Designing a minibinder against a bacterial glutaredoxin domain-containing protein

Target sequence: MSTEQFPHRIVILPARRCRRSRKIMQYLDERGIPYTRIPLETDEGVAIAQRYNMRASPGILVDGVSHNPFEILDPDRCRVDEEKARALFGPHRGQ

Starting binder sequence: NLLAESMTEPERYRAMIEYHDLIVDGLKAGDAKAAVEAFRKFLRVANEKQYKEIVSDLREIDKKSGLFEKVIAAAKQ

Modelled complex:
Amino acid sequence: MSTEQFPHRIVILPARRCRRSRKIMQYLDERGIPYTRIPLETDEGVAIAQRYNMRASPGILVDGVSHNPFEILDPDRCRVDEEKARALFGPHRGQ
Amino acid sequence: NLLAESMTEPERYRAMIEYHDLIVDGLKAGDAKAAVEAFRKFLRVANEKQYKEIVSDLREIDKKSGLFEKVIAAAKQ
Repeated sequence: MSTEQFPHRIVILPARRCRRSRKIMQYLDERGIPYTRIPLETDEGVAIAQRYNMRASPGILVDGVSHNPFEILDPDRCRVDEEKARALFGPHRGQ
Repeated sequence: NLLAESMTEPERYRAMIEYHDLIVDGLKAGDAKAAVEAFRKFLRVANEKQYKEIVSDLREIDKKSGLFEKVIAAAKQ
């Protein structure tokens, strides 16, 4: 069964109590970038995580391709790197 | 460890990710004790592939501080 057909090209699989999950979703929310949220605490979330070999939270799919969240975090792991996040998620709307 | 053997595969997978998150939290806080405890929990649920991939990731994102290398050494004692 394919799990690659989602309403939005960006899918975020957040984990409860995960700061990275919160910051990445906040980045998307603040910029009005649409995404599908599928928590890792759900069976659907774990199944997707296993299918794509996700090993960190949040899981990230962009156009069906899995990305490690550390790809878009600054070196201290606390903040979303604007340049890298924009490259990955694309300009939803410039501003 | 009978607890790890009683977990379903999805439960083990979620625990693997959760303990990975706790390791990151400990490293970020500079809390070696918390990071060591989280790493030990991670080892009880991770398979060999997950271990190799996650240890590689942690080394890369923490290589400037060097704390994770100390955590690995402490967990093996």

All structures and binding outcomes here were predicted by evaluating modelled interfaces, and none was measured.

Trial 1. Relative to the starting design, P10L with I54V seemed to favor complex formation in the model. On the binder's second helix, Pro10 had only grazed target Val46, whereas leucine lay against both Val46 and Asp43. On its fourth helix, Val54 kept isoleucine's contact with target Arg55. Binder Glu9 also reached target Gln50, and binder Arg14 traded packing on Leu40 for a salt bridge to Asp43. Leucine's longer reach may have helped, but neither replacement was tested alone. This design became the current lead.

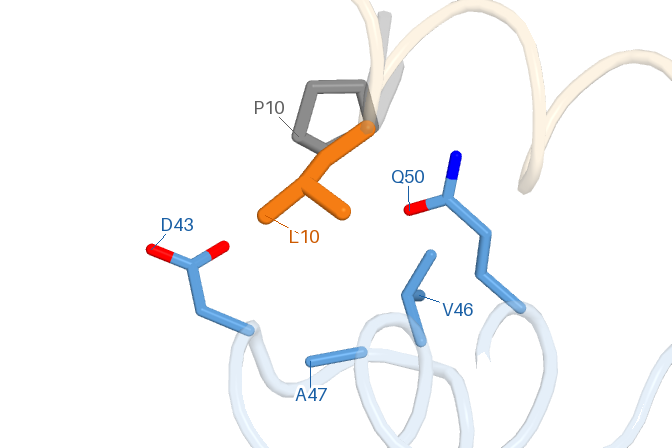
P10L beside target Asp43, Val46 and Gln50, with the old side chain in gray, the new one in orange and target residues in blue. Throughout, dashed lines are the polar contacts of just the one model drawn; the description keeps to bonds found in a majority of the models.

Trial 2. The binder with R14K, H20F and I61V was predicted to be a far weaker hit than the current lead. Binder Arg14 had hydrogen-bonded to the target's Leu40 backbone, paired with Asp43 and touched Glu41 and Val46. Binder His20 had bonded to the target's Arg55 backbone, and Ile61 had rested on target Phe70. The variant could not be placed reliably. Lysine retains arginine's charge but has fewer hydrogen-bond donors, one possible cause among three replacements.

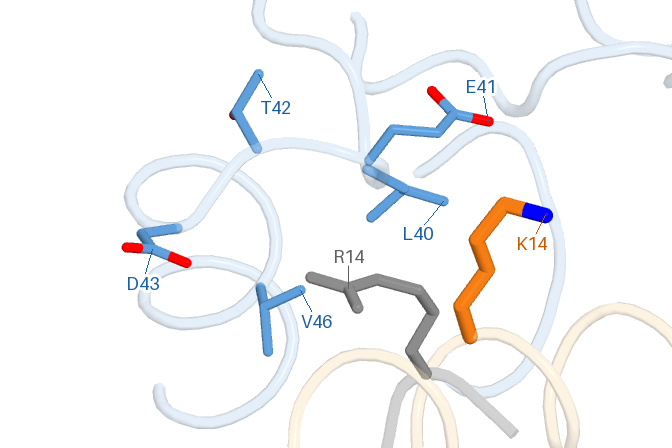
R14K with target Leu40, Glu41, Asp43 and Val46.

Trial 3. The computed outcome of I17A with I61V was a large loss of binding, with no dependable arrangement of the complex. Binder Ile17 had nestled against target loop residues Leu40, Arg55, Ala56 and Ser57, a space alanine probably could not fill. However, valine also shortened the side chain facing target Phe70, so the cause remained uncertain.

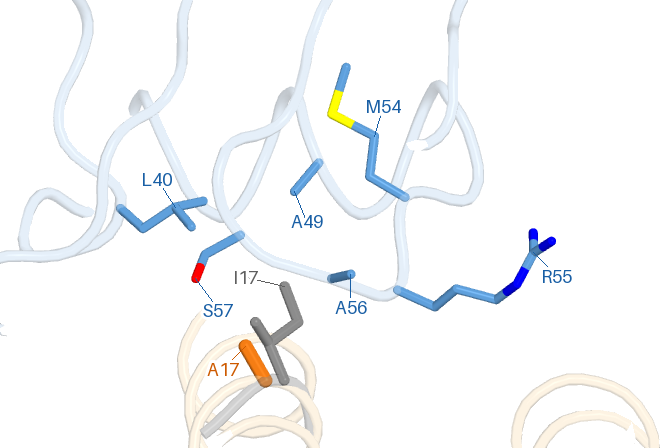
I17A overlaid on the earlier design's pose, with target Leu40, Arg55, Ala56 and Ser57.

Trial 4. Y13M was tried alone, and predicted binding worsened sharply. Tyr13, on the binder's second helix, had lain against target Val46, Ala49, Gln50 and Met54 while hydrogen-bonding to the Met54 backbone. Methionine has neither the ring nor the hydroxyl, which may explain why the model found no convincing complex.

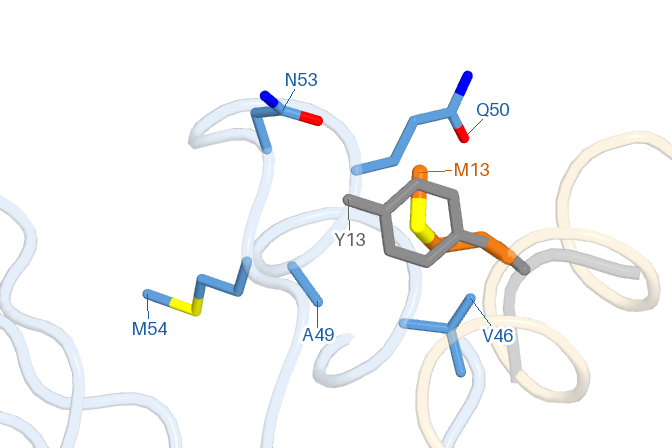
Y13M among target Val46, Ala49, Gln50 and Met54.

Trial 5. Relative to the current lead, H20V made the design a better predicted binder. Binder His20 had hydrogen-bonded to the target's Arg55 backbone, while valine only brushed Arg55 and Ala56. Binder Met16 also lost its packing against Arg55. These contacts did not explain the gain, though they suggested that the histidine's bond was dispensable. H20V was carried forward.

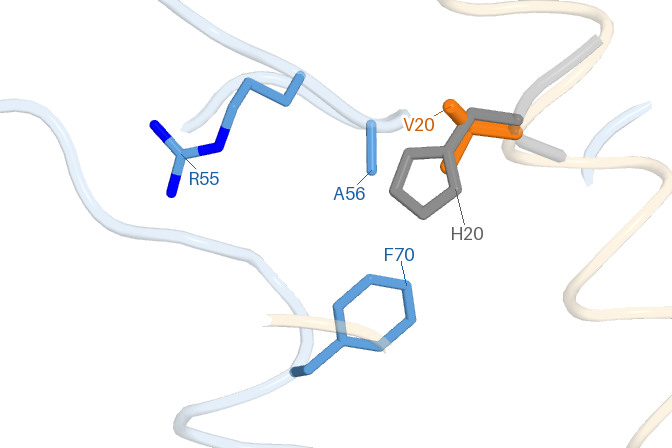
H20V near target Arg55, Ala56 and Phe70.

Trial 6. The variant with Y13M, S56A and I61L was expected to bind much less tightly than the current lead. Binder Met13 still touched target Val46, Ala49 and Gln50 but lost both the packing and the hydrogen bond at Met54. Binder position 56 made no lasting contact either way, and Leu61 met target Pro75 instead of Phe70. Given trial 4, losing the tyrosine was the likeliest cause.

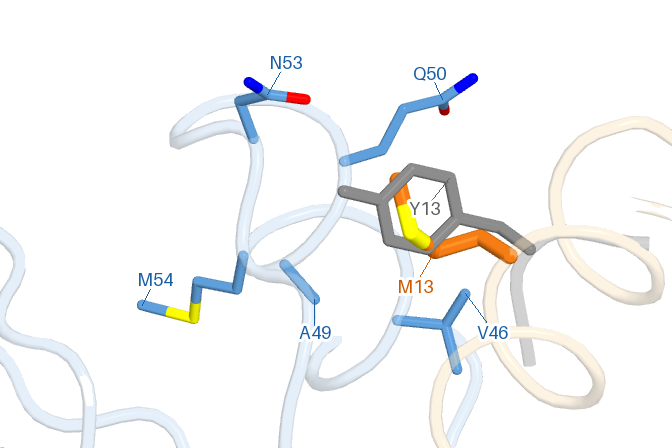
Y13M with target Val46, Ala49, Gln50 and Met54.

Trial 7. Y13M alone, now in the lead carrying Val20, seemed to strongly disfavor the modelled complex. Methionine again kept target Val46, Ala49 and Gln50 and gave up Met54, and renewed contact between binder Met16 and target Arg55 did not compensate. Hydrophobic contact with the target's helix was apparently insufficient without tyrosine's hold on the adjoining loop.

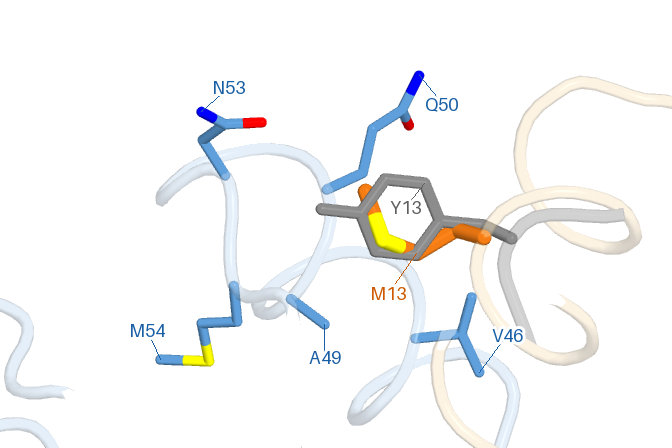
Y13M beside target Val46, Ala49, Gln50 and Met54.

Trial 8. The binder with L22Q, K28M and I61L was a stronger predicted hit than the current lead. Binder position 22 stayed clear of the target. Lys28, further along the second helix, had hydrogen-bonded to the target's Pro75 backbone, whereas methionine lightly touched target Arg20 and Cys78. Leu61 preserved the contact with target Phe70, and binder Leu58 joined it there. Binder Asp21 gained packing on target Cys18 and a backbone hydrogen bond with Arg20. Removing a positive charge near the target's arginines may have helped, but no replacement was isolated. All three were retained.

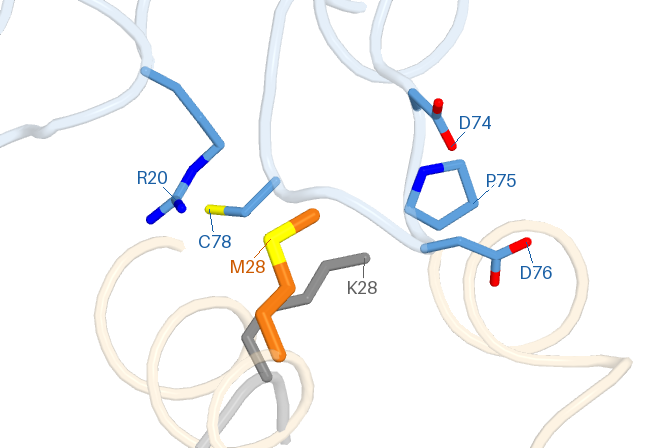
K28M near target Arg20, Pro75 and Cys78.

Trial 9. The predicted outcome of E9D with D21Y was a severe loss of binding, and the binder's placement became uncertain. Binder Glu9 had hydrogen-bonded to target Gln50, which the shorter aspartate might not reach. Binder Asp21 had touched target Cys18 and held Arg20 through a salt bridge and a backbone hydrogen bond. A bulky, neutral tyrosine could not supply that charge pairing, though either replacement could have been responsible.

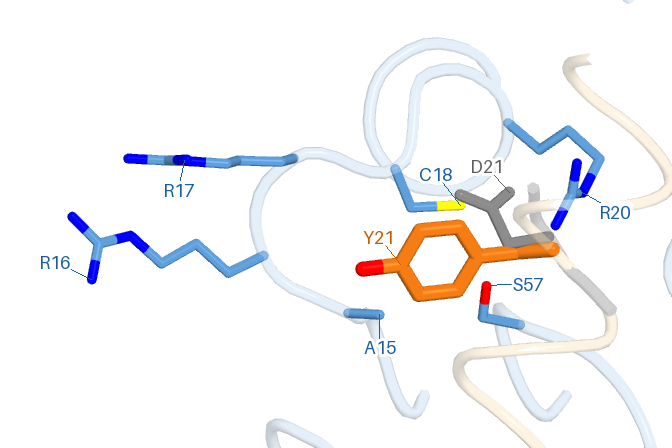
D21Y beside target Arg17, Cys18, Arg20 and Ser57.

Trial 10. R14Q, K49L and V54T were tried together, and computed binding fell steeply, leaving no trustworthy pose. In the current lead, binder Arg14 had leaned on target Val46, Lys49 had skimmed target Asn53, and Val54 had lain against target Arg55. Glutamine removed a positive charge near the target's acidic Glu41 and Asp43, while threonine made a hydrophobic contact more polar. Their effects could not be separated.

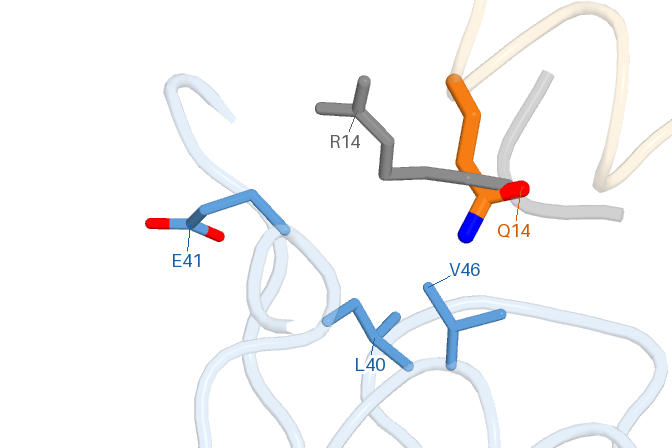
R14Q with target Leu40, Glu41 and Val46.

Trial 11. Relative to the current lead, M16F, K49A and L58A made the design a poorer binder in the model. Binder Phe16 pressed on target Arg55, which methionine had only brushed, but Ala49 lost a faint contact with target Asn53 and Ala58 no longer reached target Phe70. Binder Ile17 slipped from target Arg55 and Ser57, and Asp21 from Cys18. The lost packing seemingly outweighed the gains, which included hydrogen bonds from binder Arg14 and Asp21 to the target's backbone.

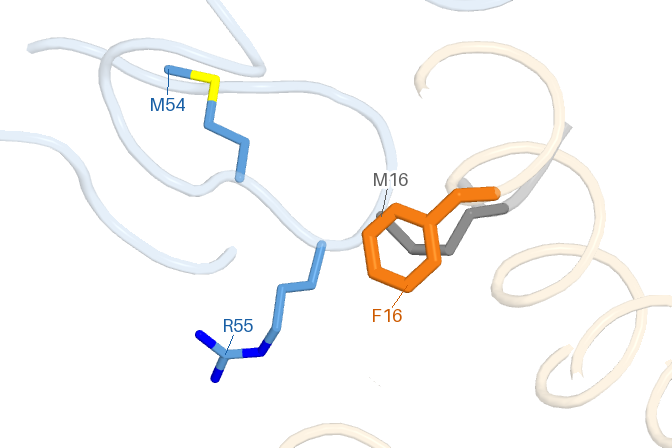
M16F next to target Met54 and Arg55.

Trial 12. The Y13G variant was expected to bind far less tightly than the current lead, and it yielded no credible complex. Glycine removed the side chain that had spanned target Val46, Ala49, Gln50 and Met54 and hydrogen-bonded to the Ala49 and Met54 backbones. It may also have destabilized the binder's helix. As with methionine, the result pointed to tyrosine as an anchor.

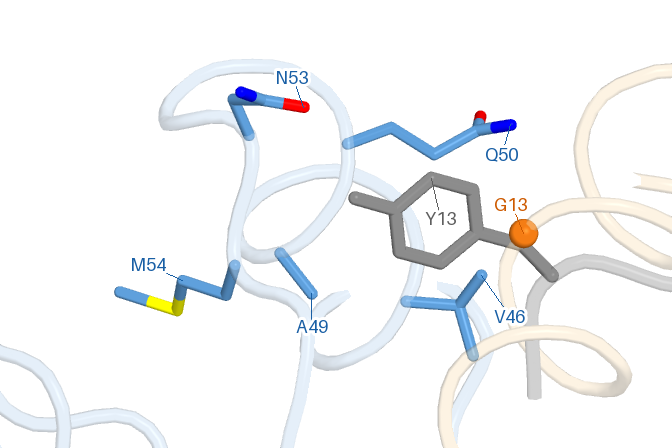
Y13G among target Val46, Ala49, Gln50 and Met54.

Trial 13. Relative to the current lead, L58F seemed to disfavor complex formation in the prediction. Leu58, on the binder's fourth helix, had rested on target Phe70, but the larger phenylalanine made no persistent target contact. Binder Asp57 lost its hydrogen bond to target Asn68, and Asp21 left target Cys18, although Arg14 and Asp21 gained polar contacts. Since alanine had also missed Phe70, this position probably needed leucine's size and shape.

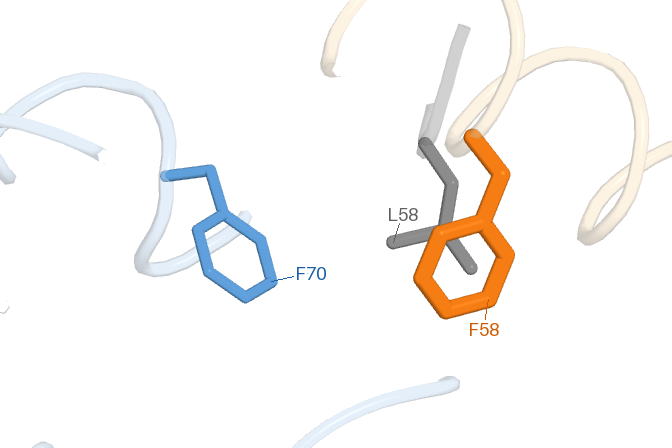
L58F with target Phe70.

Trial 14. The binder with E9Q and V54P was computed to be a much weaker hit than the current lead, with no reliable placement. Binder Glu9 had bonded to target Gln50, and Val54 had sat against target Arg55. Glutamine can still form hydrogen bonds, whereas proline tends to break helices. Distortion of the fourth helix was therefore a plausible but untested explanation.

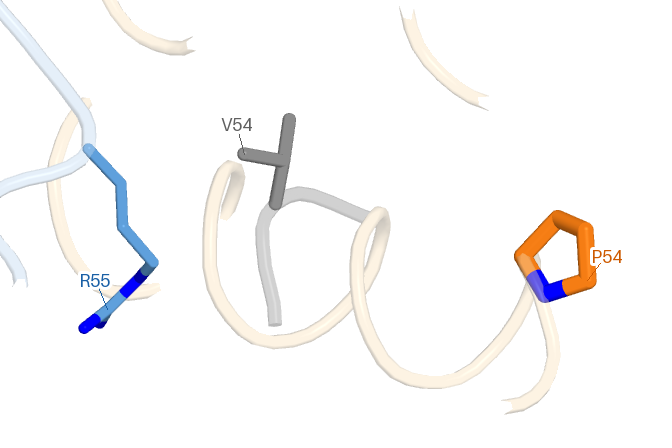
V54P overlaid on the earlier design's pose, with target Arg55.

Trial 15. The modelled outcome of D21F, M28F and L58W was a large loss of binding, and no well-defined complex emerged. The three aromatic rings displaced the binder aspartate paired with target Arg20, the methionine near target Cys78 and the leucine on target Phe70. Crowding and the lost salt bridge may both have contributed, consistent with trials 9 and 13.

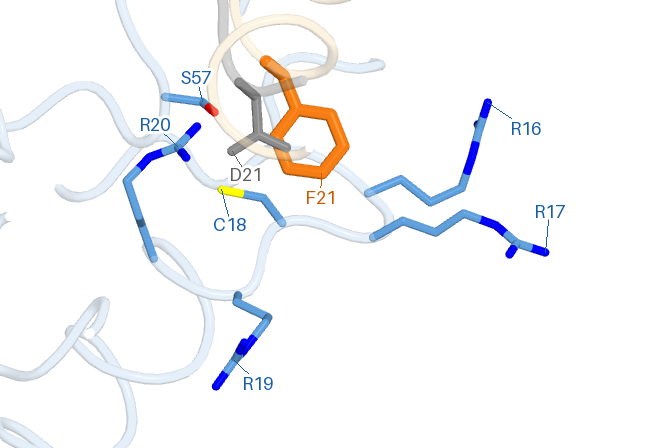
D21F beside target Arg17, Cys18, Arg19 and Arg20.

Trial 16. L10K was tried alone, and predicted binding improved. Like leucine, the binder's lysine lay against target Val46, presumably through its hydrocarbon stem. Binder Arg14 gained packing on target Glu41, and Met28 on target Pro75. The added positive charge may have suited nearby target Glu41 and Asp43, although the lysine showed no salt bridge. The replacement was kept.

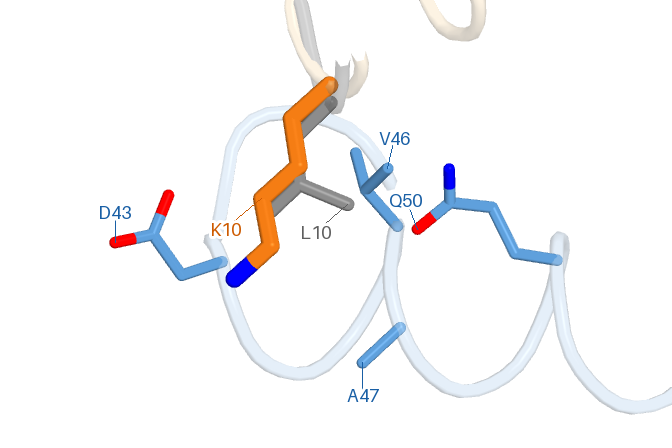
L10K near target Asp43, Val46 and Gln50.

The design from trial 16 was the best overall, with a confidently modelled interface and far better predicted binding than the start. Its net replacements were P10K, H20V, L22Q, K28M, I54V and I61L.

Final binder sequence: NLLAESMTEKERYRAMIEYVDQIVDGLMAGDAKAAVEAFRKFLRVANEKQYKEVVSDLRELDKKSGLFEKVIAAAKQ

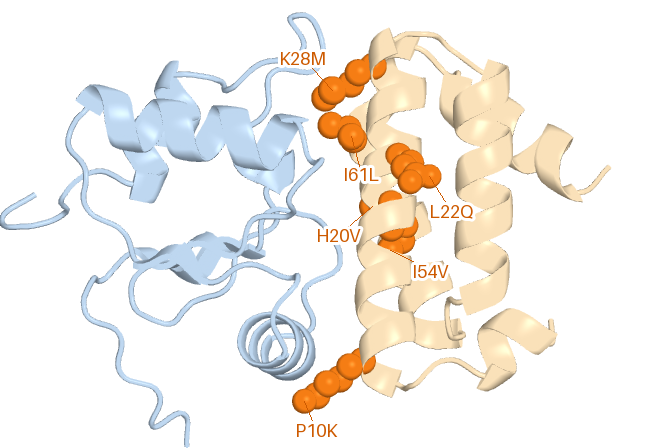
The final complex, with the target in pale blue, the binder in pale orange and side chains that differ from the start as orange spheres.

The predictions favored a binder that engaged this target with two helices. On the second helix, the clearest requirement was Tyr13, packed against target Ala49 and Gln50 and hydrogen-bonded to the Ala49 and Met54 backbones. Lys10 and Arg14 supplied long, positive side chains over target Val46, with Arg14 pairing with Asp43. Hydrophobic Ile17 filled the space by target Leu40 and residues 55 to 57, and valine was preferred to histidine at binder position 20. Acidic Asp21 and Asp25 paired with target Arg20, while Met28 lay against target Leu73, Pro75 and Cys78.

On the fourth helix, the favored design held target Arg55 with acidic Glu53 and Asp57 and nonpolar Val54. Binder Leu58 and Leu61 joined Val24 around target Phe70, and binder Lys64 paired with target Asp76.

The predictions argued most directly against replacing binder Tyr13 or enlarging Leu58 to phenylalanine. With less certainty, because these replacements came in combinations, they also disfavored substituting Arg14, shrinking Ile17, Leu58 or the side chain at 61, and placing an aromatic ring at binder position 21 or proline at 54.